# Fitting an antibody to a DNA-binding protein

The site on this DNA-binding protein mixes charged side chains, notably arginines, with nonpolar valines and prolines. A binder must cover the nonpolar groups without leaving a buried charge unpaired.

The target sequence: MTIEERLSLLERRLEDEDTEELTIDQALKLVSVGRSTLIKILAQNRREIEVVRNPATGWCIYPTSQGGRYRIFKRRFRDWWANNPAKTLVQI

The starting antibody Fv: VH: EVQLQQSGAELVKPGASVKISCKASGYTSTSYVMNWVKQSRGKSLEWIGYIVAYYNDINYNQRFKGKATLTVDKSSSTAYIQLNSLTSEDSAVYYCARITTTYNAGMEYWGQGTSVTVSS VL: DIVMTQTTSSLSASLGDRVTISCRASQDISDYLNWYQQKPDGTVKLLLYYADELHSGVPSRFSGSGSGTDYSLTISNLEPEDIATYYCQQDFGYSITFGGGTKLEIK

Backbone model:
């Protein structure tokens, strides 16, 4: 396998990992908050995390029609969640 | 600095299809959102849709579903819009416009526009 | 779709004037509003985003204000290069929509 072939395979693997999508229900299994709190966090941080507004770092696609669903890109979501505890803290 | 170069003007007959390209110069990143915008003569700007290059995700304005097809070629840094079943109402200037920065919420870079004229 | 209304379609002013261009949304868009300038040759540039944030390289005589459904673009000290059509645009809703535009002419 040539160096060019190895680089192409690595690039494809990295893209596959970064493009894995989660539903809200799947995302809930990766965090310690409930559904309503997760939705609130998504709403409060939309400007930062929405893919359309921040294509380089965004990880949430908001519904594109009434009754549509959230689409959460797993790797960036997990990285953001781990790096932003102040924005994800549960208030009791 | 990103510059967007669109393909040249098109003069076509009703019922035909056209494909407009939008190539970014000096571009190596796949983290962008390419929008397409229509402007009929003397009219406002009308959003057609966008494609999120990194995730290969597309959102169309409902009025353009079936009319427009958006694609990207990441290897050539080129985005495309194909317009099908053209009528005189499709005669317009078509712009590509893109979002590329982490904190910029607007369409930061615009192509020069491509004139499409559908003549009988 | 969220309808964006620019009631004034054309505006005439003198060099050095201050003008205000209004934009109204059919629902609260939470400052998800951008302003664009289109020169007579068709060139389009981003002026402001998120209602009042100035895009890099845009002169400080351009400013934005408003919230909720009512937004404004203010241009101070008009210059000849400001001859253009100005569009507001929202990206809060499911679809992106533009206002009808306000054409600025300088006497």
């Amino acid at each position: 396998m040539t160096i060019e072939e190895r680089l192409s395979l690595l690039e494809r693997r990295l893209e596959d990992e970064d493009t894995e999508e989660l539903t809200i229900d799947q995302a809930l299994k990766l965090v310690s908050v409930g559904r309503s709190t997760l939705i609130k966090i998504l709403a409060q941080n939309r400007r930062e995390i929405e893919v359309v507004r921040n294509p380089a770092t965004g990880w949430c696609i908001y519904p594109t029609s009434q009754g549509g669903r959230y689409r959460i890109f797993k790797r960036r979501f997990r990285d953001w969640w781990a790096n932003n505890p102040a924005k994800t803290l549960v208030q009791i | 600095e990103v510059q967007l170069q669109q393909s040249g003007a098109e003069l076509v007959k009703p019922g035909a299809s056209v494909k407009i390209s939008c190539k970014a110069s000096g571009y190596t990143s796949t983290s962008y959102v390419m929008n397409w915008v229509k402007q009929s003569r003397g009219k406002s700007l009308e959003w057609i849709g966008y494609i999120v290059a990194y995730y290969n995700d597309i959102n169309y304005n409902q009025r353009f579903k079936g009319k427009a097809t958006l694609t990207v070629d990441k290897s050539s840094s080129t985005a495309y819009i194909q317009l099908n079943s053209l009528t005189s109402e499709d005669s317009a200037v078509y712009y590509c416009a893109r979002i590329t920065t982490t904190y910029n919420a607007g369409m930061e870079y615009w192509g020069q526009g491509t004139s499409v004229t559908v003549s009988s | 779709d969220i309808v964006m209304t620019q009631t004034t379609s054309s505006l005439s002013a003198s060099l050095g004037d201050r003008v205000t261009i209004s934009c109204r949304a059919s629902q609260d868009i939470s400052d998800y509003l951008n302003w664009y300038q289109q020169k007579p040759d068709g060139t389009v540039k981003l002026l402001l985003y998120y209602a009042d944030e100035l895009h890099s390289g845009v002169p400080s005589r351009f400013s934005g204000s408003g919230s909720g459904t009512d937004y404004s673009l203010t241009i101070s000290n008009l210059e000849p290069e400001d001859i253009a059509t100005y569009y507001c645009q929202q990206d809060f809703g499911y679809s992106i929509t533009f206002g009808g535009g306000t054409k600025l002419e300088i006497k």

Every structure here is computed, and every binding outcome is inferred from those structures rather than measured. H: and L: mark the binder's heavy and light chains, each numbered sequentially, while target residues carry no prefix. Each variant is built on and compared with the best design so far, called the reference.

## Around R46, R47 and V52

The backbone of L:F92 hydrogen-bonds to R46. How does predicted affinity change with F to M at position L:92?

It holds about steady, and the reference stays. Methionine keeps the hydrogen bond, probably because a backbone bond needs no aromatic ring.

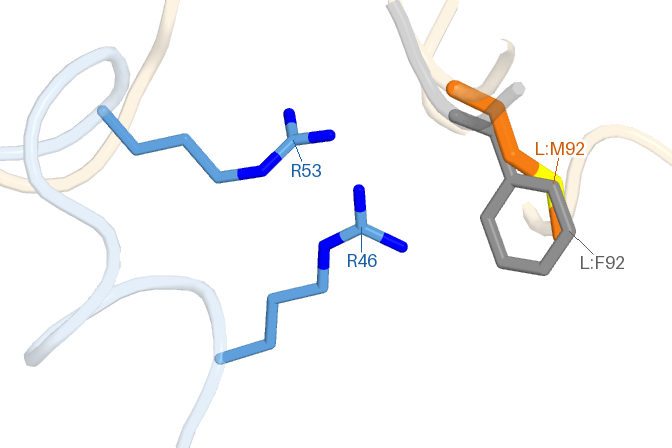
F to M at position L:92, with the old side chain gray, the new one orange, and target R46 and R53 blue. The close-ups each come from a single predicted structure, whose polar contacts are dashed; only those that persist from model to model count as bonds in the text.

H:V33 rests against V52 and P55. Which direction does predicted binding move with V to L at position H:33?

Downward. Leucine touches the same pair, but H:N59 loses T64, and L:Y94 loses P63 and S65. The extra bulk may nudge the binder away from that loop.

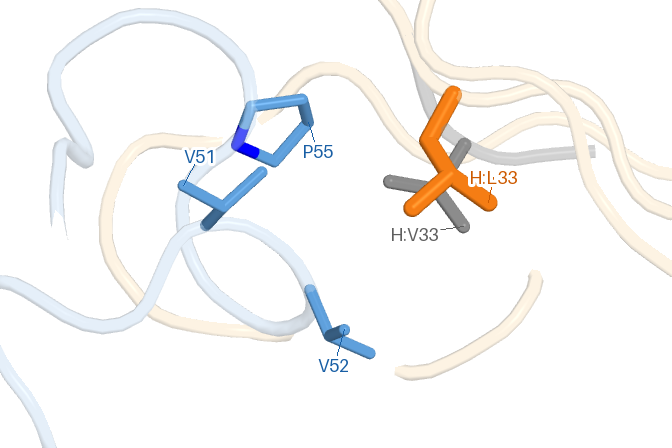
V to L at position H:33, with target V51, V52 and P55.

L:Y32 lies against R53 and hydrogen-bonds to the backbone of R47. Up, down, or flat: modelled binding after Y to L at position L:32?

Down. Leucine still meets R53 but has no hydroxyl to offer R47, which likely contributes to the decline. The bond from L:F92 to R46 also disappears.

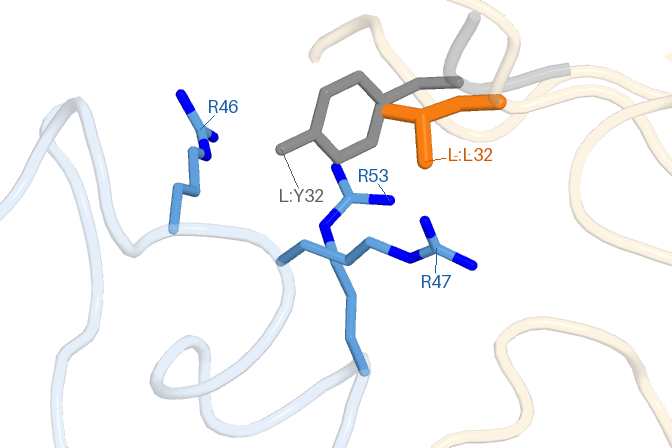
Y to L at position L:32, with target R46, R47 and R53.

L:F92 holds R46 through its backbone. How does predicted affinity change with F to W at position L:92?

It stays about level. Tryptophan keeps the bond and adds packing against R46, apparently worth too little to matter.

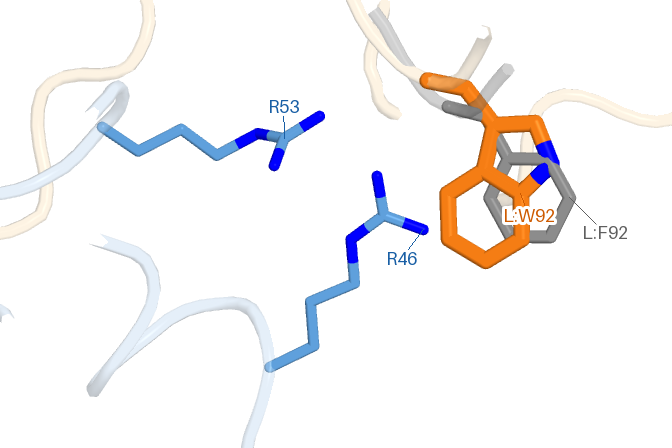
F to W at position L:92, with target R46 and R53.

Starting from that same bond to R46, which direction does computed binding move with F to Y at position L:92?

Nowhere much. The backbone bond persists, and the added hydroxyl finds no target partner. The starting design remains the reference.

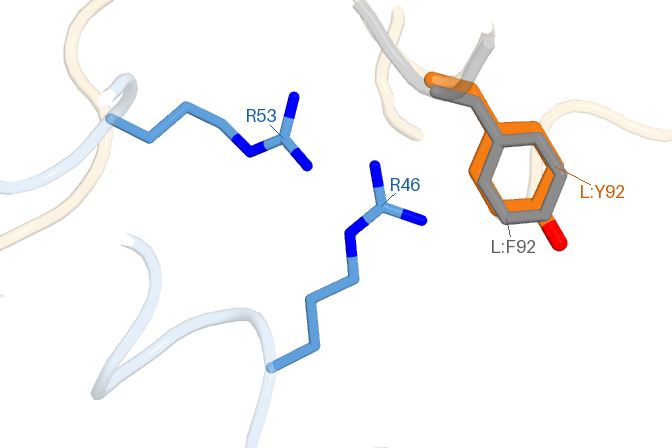
F to Y at position L:92, with target R46 and R53.

## Around R53 and the neighboring loops

H:T101, in CDR-H3, only grazes R53, N54 and P55. Up, down, or flat: predicted binding after T to S at position H:101?

Up, and this variant becomes the reference. Serine grazes the same residues. Elsewhere, E15 gains packing from H:Y54 and a salt bridge from H:K74, while H:S31 loses A56 and H:Y103 loses its bond to N54. Removing a methyl may let the loop settle differently, but the local contacts do not explain the gain.

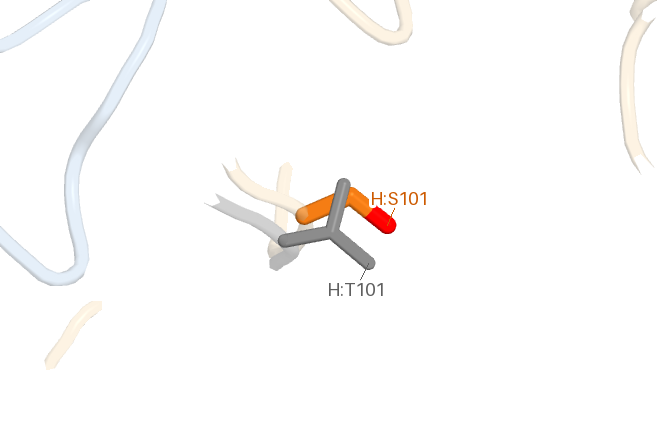
T to S at position H:101, with no target residue near enough to draw.

H:Y55 contacts T19, V51 and F73, while L:D91 holds R53 by a salt bridge, packing and a backbone hydrogen bond. How does predicted affinity change with Y to S at position H:55 plus D to L at position L:91?

It falls sharply, and the binder can no longer be placed reliably. Losing either the aromatic surface or the charge partner for R53 could be responsible, and this variant cannot separate them.

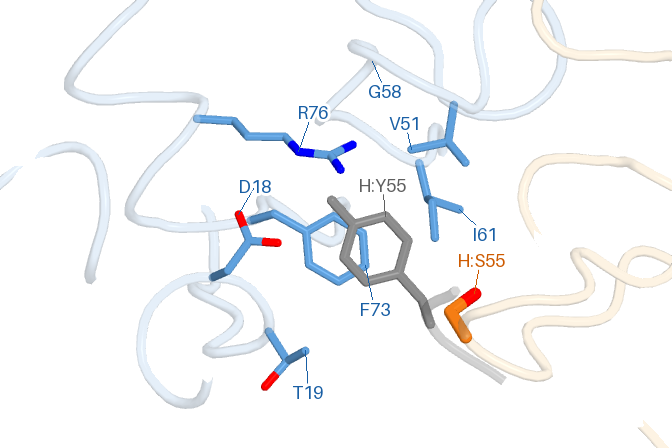
Y to S at position H:55, with target residues including T19, V51, F73 and R76.

H:A105 just brushes R53, and L:Y94 lies along P63, T64, S65 and Q66. Which direction does modelled binding move with A to Y at position H:105 plus Y to H at position L:94?

Downward. The new tyrosine finds no lasting contact, and histidine reaches only T64. Reduced coverage of that loop is a plausible cause, though bulk at H:105 may also matter.

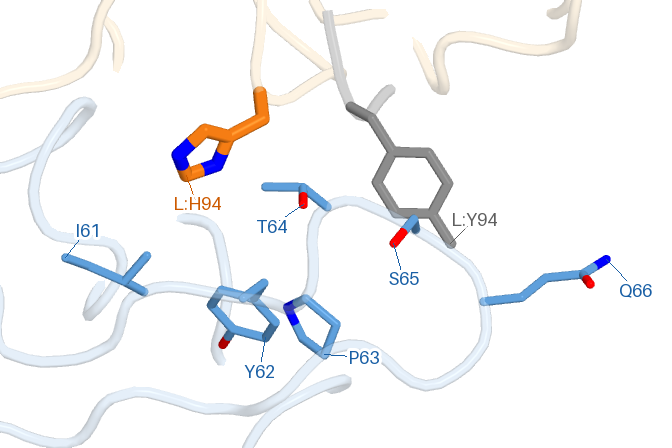
Y to H at position L:94, with target I61 through Q66.

L:F92 still makes its backbone bond to R46. Up, down, or flat: predicted binding after F to I at position L:92?

Down. The bond survives, but H:Y54 loses E15 and T19, and H:K74 loses its salt bridge. Unlike methionine, tryptophan and tyrosine, isoleucine branches next to the backbone and might shift the loop, though the local contacts show no cause.

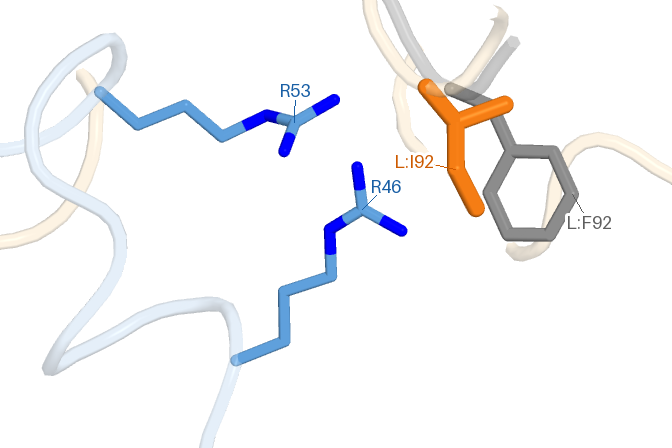
F to I at position L:92, with target R46 and R53.

## The nonpolar surface at V52, P55 and I61

H:Y50 sits against V52, and framework residue L:Y49 scarcely reaches R47. How does predicted affinity change with Y to L at position H:50 plus Y to M at position L:49?

It holds roughly steady, and neither replacement is kept. Leucine still covers V52, while methionine makes no stable contact, suggesting that neither ring is essential. The same E15 and T19 contacts vanish as in the previous variant, so their loss alone is unlikely to explain that decline.

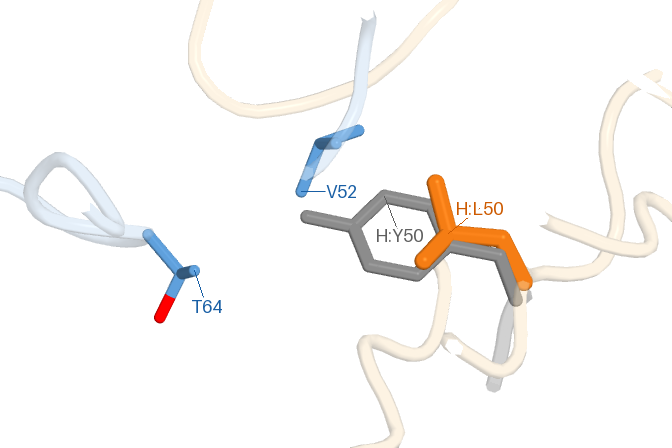
Y to L at position H:50, with target V52 and T64.

H:I99 presses against P55. Which direction does computed binding move with I to M at position H:99?

Steeply downward. Methionine only skims V52 and P55, although H:Y103 gains contact with R47 and E48. A flexible, unbranched chain may support CDR-H3 poorly, but the contacts hardly account for so large a drop.

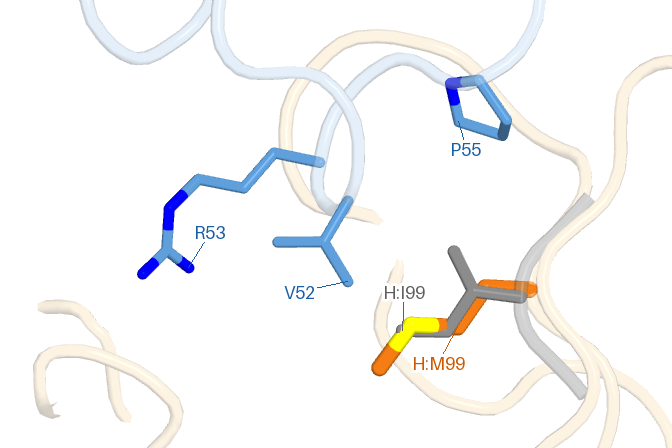
I to M at position H:99, with target V52, R53 and P55.

H:Y50 covers V52, and H:Y55 meets T19, V51 and F73. Up, down, or flat: predicted binding after Y to I at position H:50 plus Y to L at position H:55?

Far down, with no dependable bound arrangement. Both variants lacking H:Y55 share this result, which suggests that the tyrosine matters, although each also carries a second replacement.

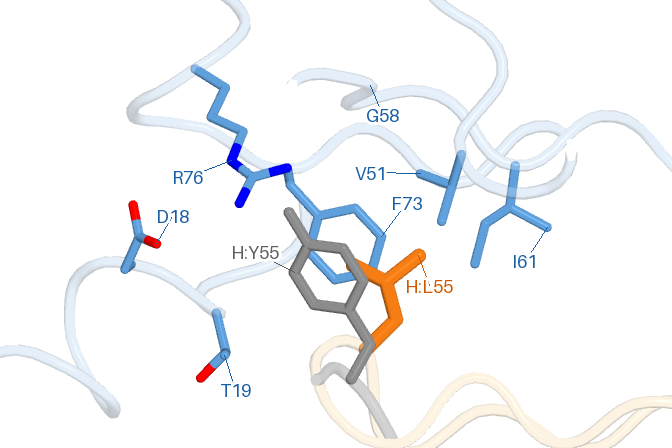
Y to L at position H:55, overlaid on the earlier design's pose, with target residues including T19, V51, F73 and R76.

H:D57, in CDR-H2, touches I61 and forms a salt bridge with R71. How does predicted affinity change with D to L at position H:57?

It rises, and the replacement joins the reference. Leucine keeps I61 and gives up the salt bridge, while R71 gains a hydrogen bond to the backbone of H:Y55. A nonpolar side chain probably suits I61 better than a carboxylate, which is costly to strip of water.

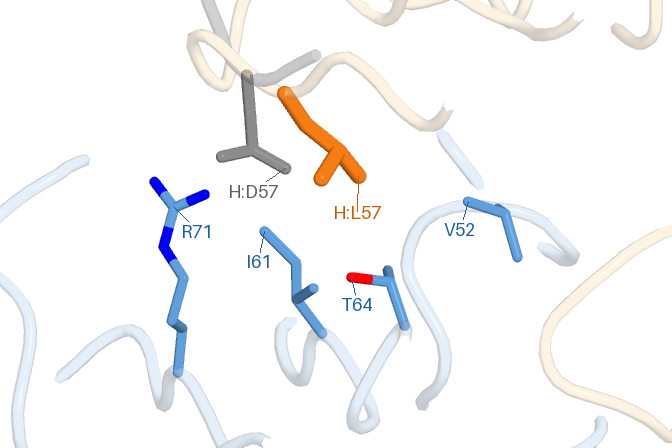
D to L at position H:57, with target V52, I61, T64 and R71.

H:I99 now only skims V52 and P55, and L:I96 has no persistent target contact. Which direction does modelled binding move with I to L at position H:99 plus I to W at position L:96?

Upward, and both replacements are carried forward. Leucine just brushes V52, tryptophan packs against it, and H:Y55 gains P55. The large ring plausibly fills a gap, though neither replacement can be credited alone.

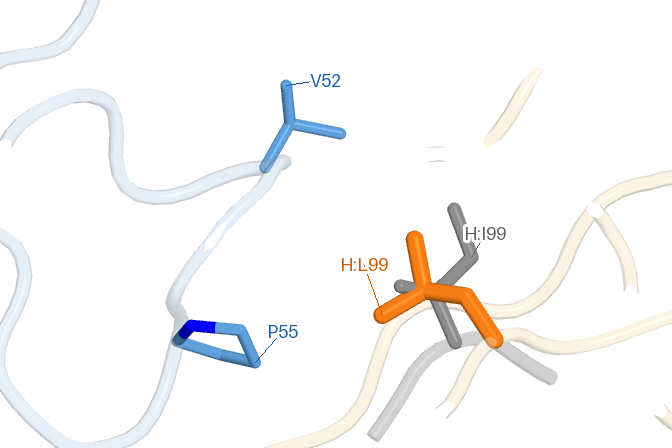
I to L at position H:99, with target V52 and P55.

L:W96 now rests on V52. Up, down, or flat: predicted binding after W to G at position L:96?

Far down. Glycine makes no lasting contact, and H:S31 and H:Y55 lose their hold on P55. It probably leaves a cavity and loosens CDR-L3. This supports a role for bulk here, without showing how much tryptophan gains over isoleucine.

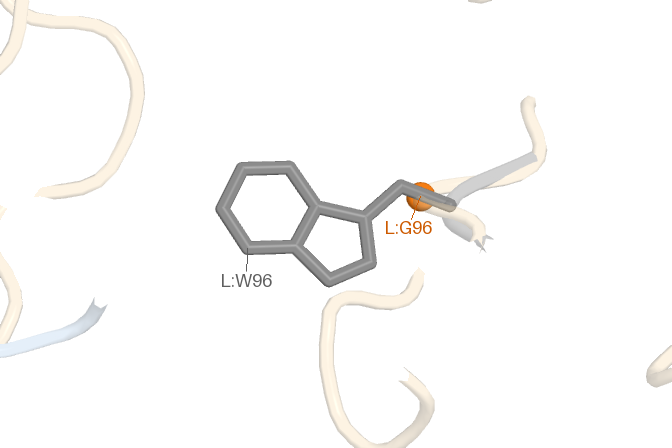
W to G at position L:96, with the old binder overlaid on the new pose and no target residue near enough to draw.

## The light chain and the arginines

In this reference too, the backbone of L:F92 bonds to R46. How does predicted affinity change with F to Y at position L:92?

It is essentially unchanged, so phenylalanine stays. The R46 bond remains, presumably indifferent to the hydroxyl, though H:N56 loses its backbone bond to R71.

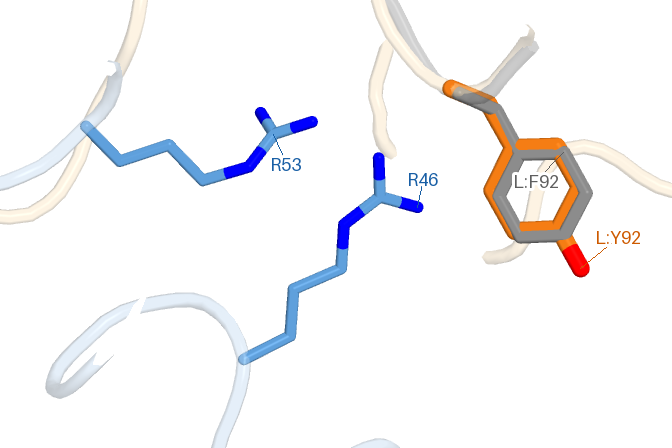
F to Y at position L:92, with target R46 and R53.

L:Y50 lies against R47. Which direction does computed binding move with Y to R at position L:50?

Downward. Arginine still touches R47 but brings two positive charges together. R47 gains a backbone bond from L:D31, yet loses one from H:Y103 and its salt bridge with L:E53. Repulsion is the likely cause.

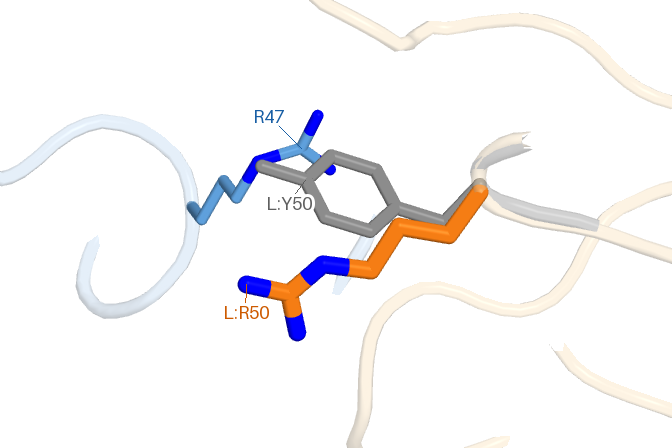
Y to R at position L:50, with target R47 and the old binder overlaid on the new pose.

L:D91 holds R53 by a salt bridge and a backbone bond, and L:Y94 spans P63 through Q66. Up, down, or flat: predicted binding after D to E at position L:91 plus Y to S at position L:94?

Far down. Glutamate keeps both links to R53, but serine reaches only T64, and H:S31 and H:Y55 lose P55. As with histidine at L:94, lost loop coverage is a likely factor, though the longer acid could also displace the binder.

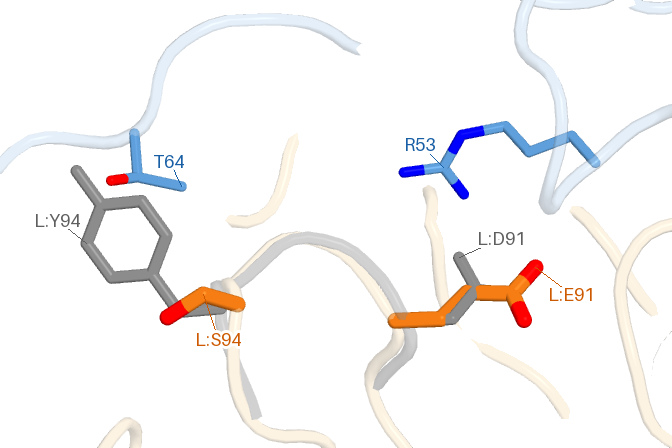
Y to S at position L:94 and D to E at position L:91, with target R53 and T64 and the old binder overlaid on the new pose.

## The whole interface

The best design carries T to S at position H:101, D to L at position H:57, I to L at position H:99 and I to W at position L:96. Its predicted binding is far better than that of the starting design, and its interface is modelled with confidence.

Its sequence: VH: EVQLQQSGAELVKPGASVKISCKASGYTSTSYVMNWVKQSRGKSLEWIGYIVAYYNLINYNQRFKGKATLTVDKSSSTAYIQLNSLTSEDSAVYYCARLTSTYNAGMEYWGQGTSVTVSS VL: DIVMTQTTSSLSASLGDRVTISCRASQDISDYLNWYQQKPDGTVKLLLYYADELHSGVPSRFSGSGSGTDYSLTISNLEPEDIATYYCQQDFGYSWTFGGGTKLEIK

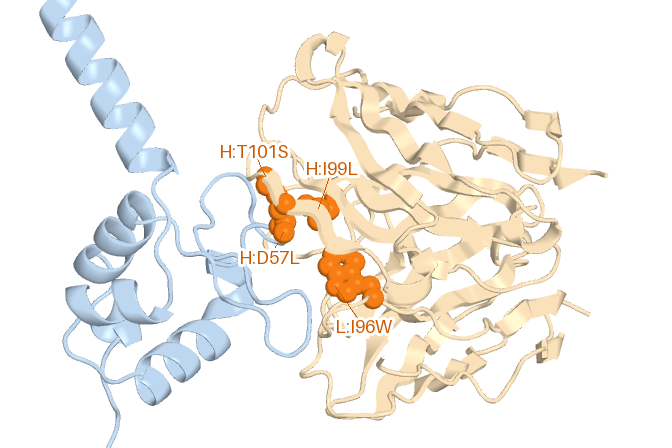
The whole final complex, with the target pale blue, the binder pale orange, and side chains that differ from the start as orange spheres.

The predictions favor nonpolar cover for the target's nonpolar surface: leucine at H:57 against I61, and tryptophan at L:96 against V52, together with leucine at H:99. Nearby they prefer compact residues, valine at H:33 and serine at H:101.

Around this core, they favor tyrosines at L:32 and L:50 against the arginines, and the best model retains L:D91 and L:E53 as acidic partners for R53 and R47. Tyrosines also appear valuable at H:55, against V51, P55 and F73, and at L:94, along P63 through Q66, although that evidence comes from paired replacements.

Position L:92 works through its backbone and tolerates methionine or an aromatic residue. The predictions argue against isoleucine there, methionine at H:99, glycine at L:96, and a positive charge at L:50 beside R47.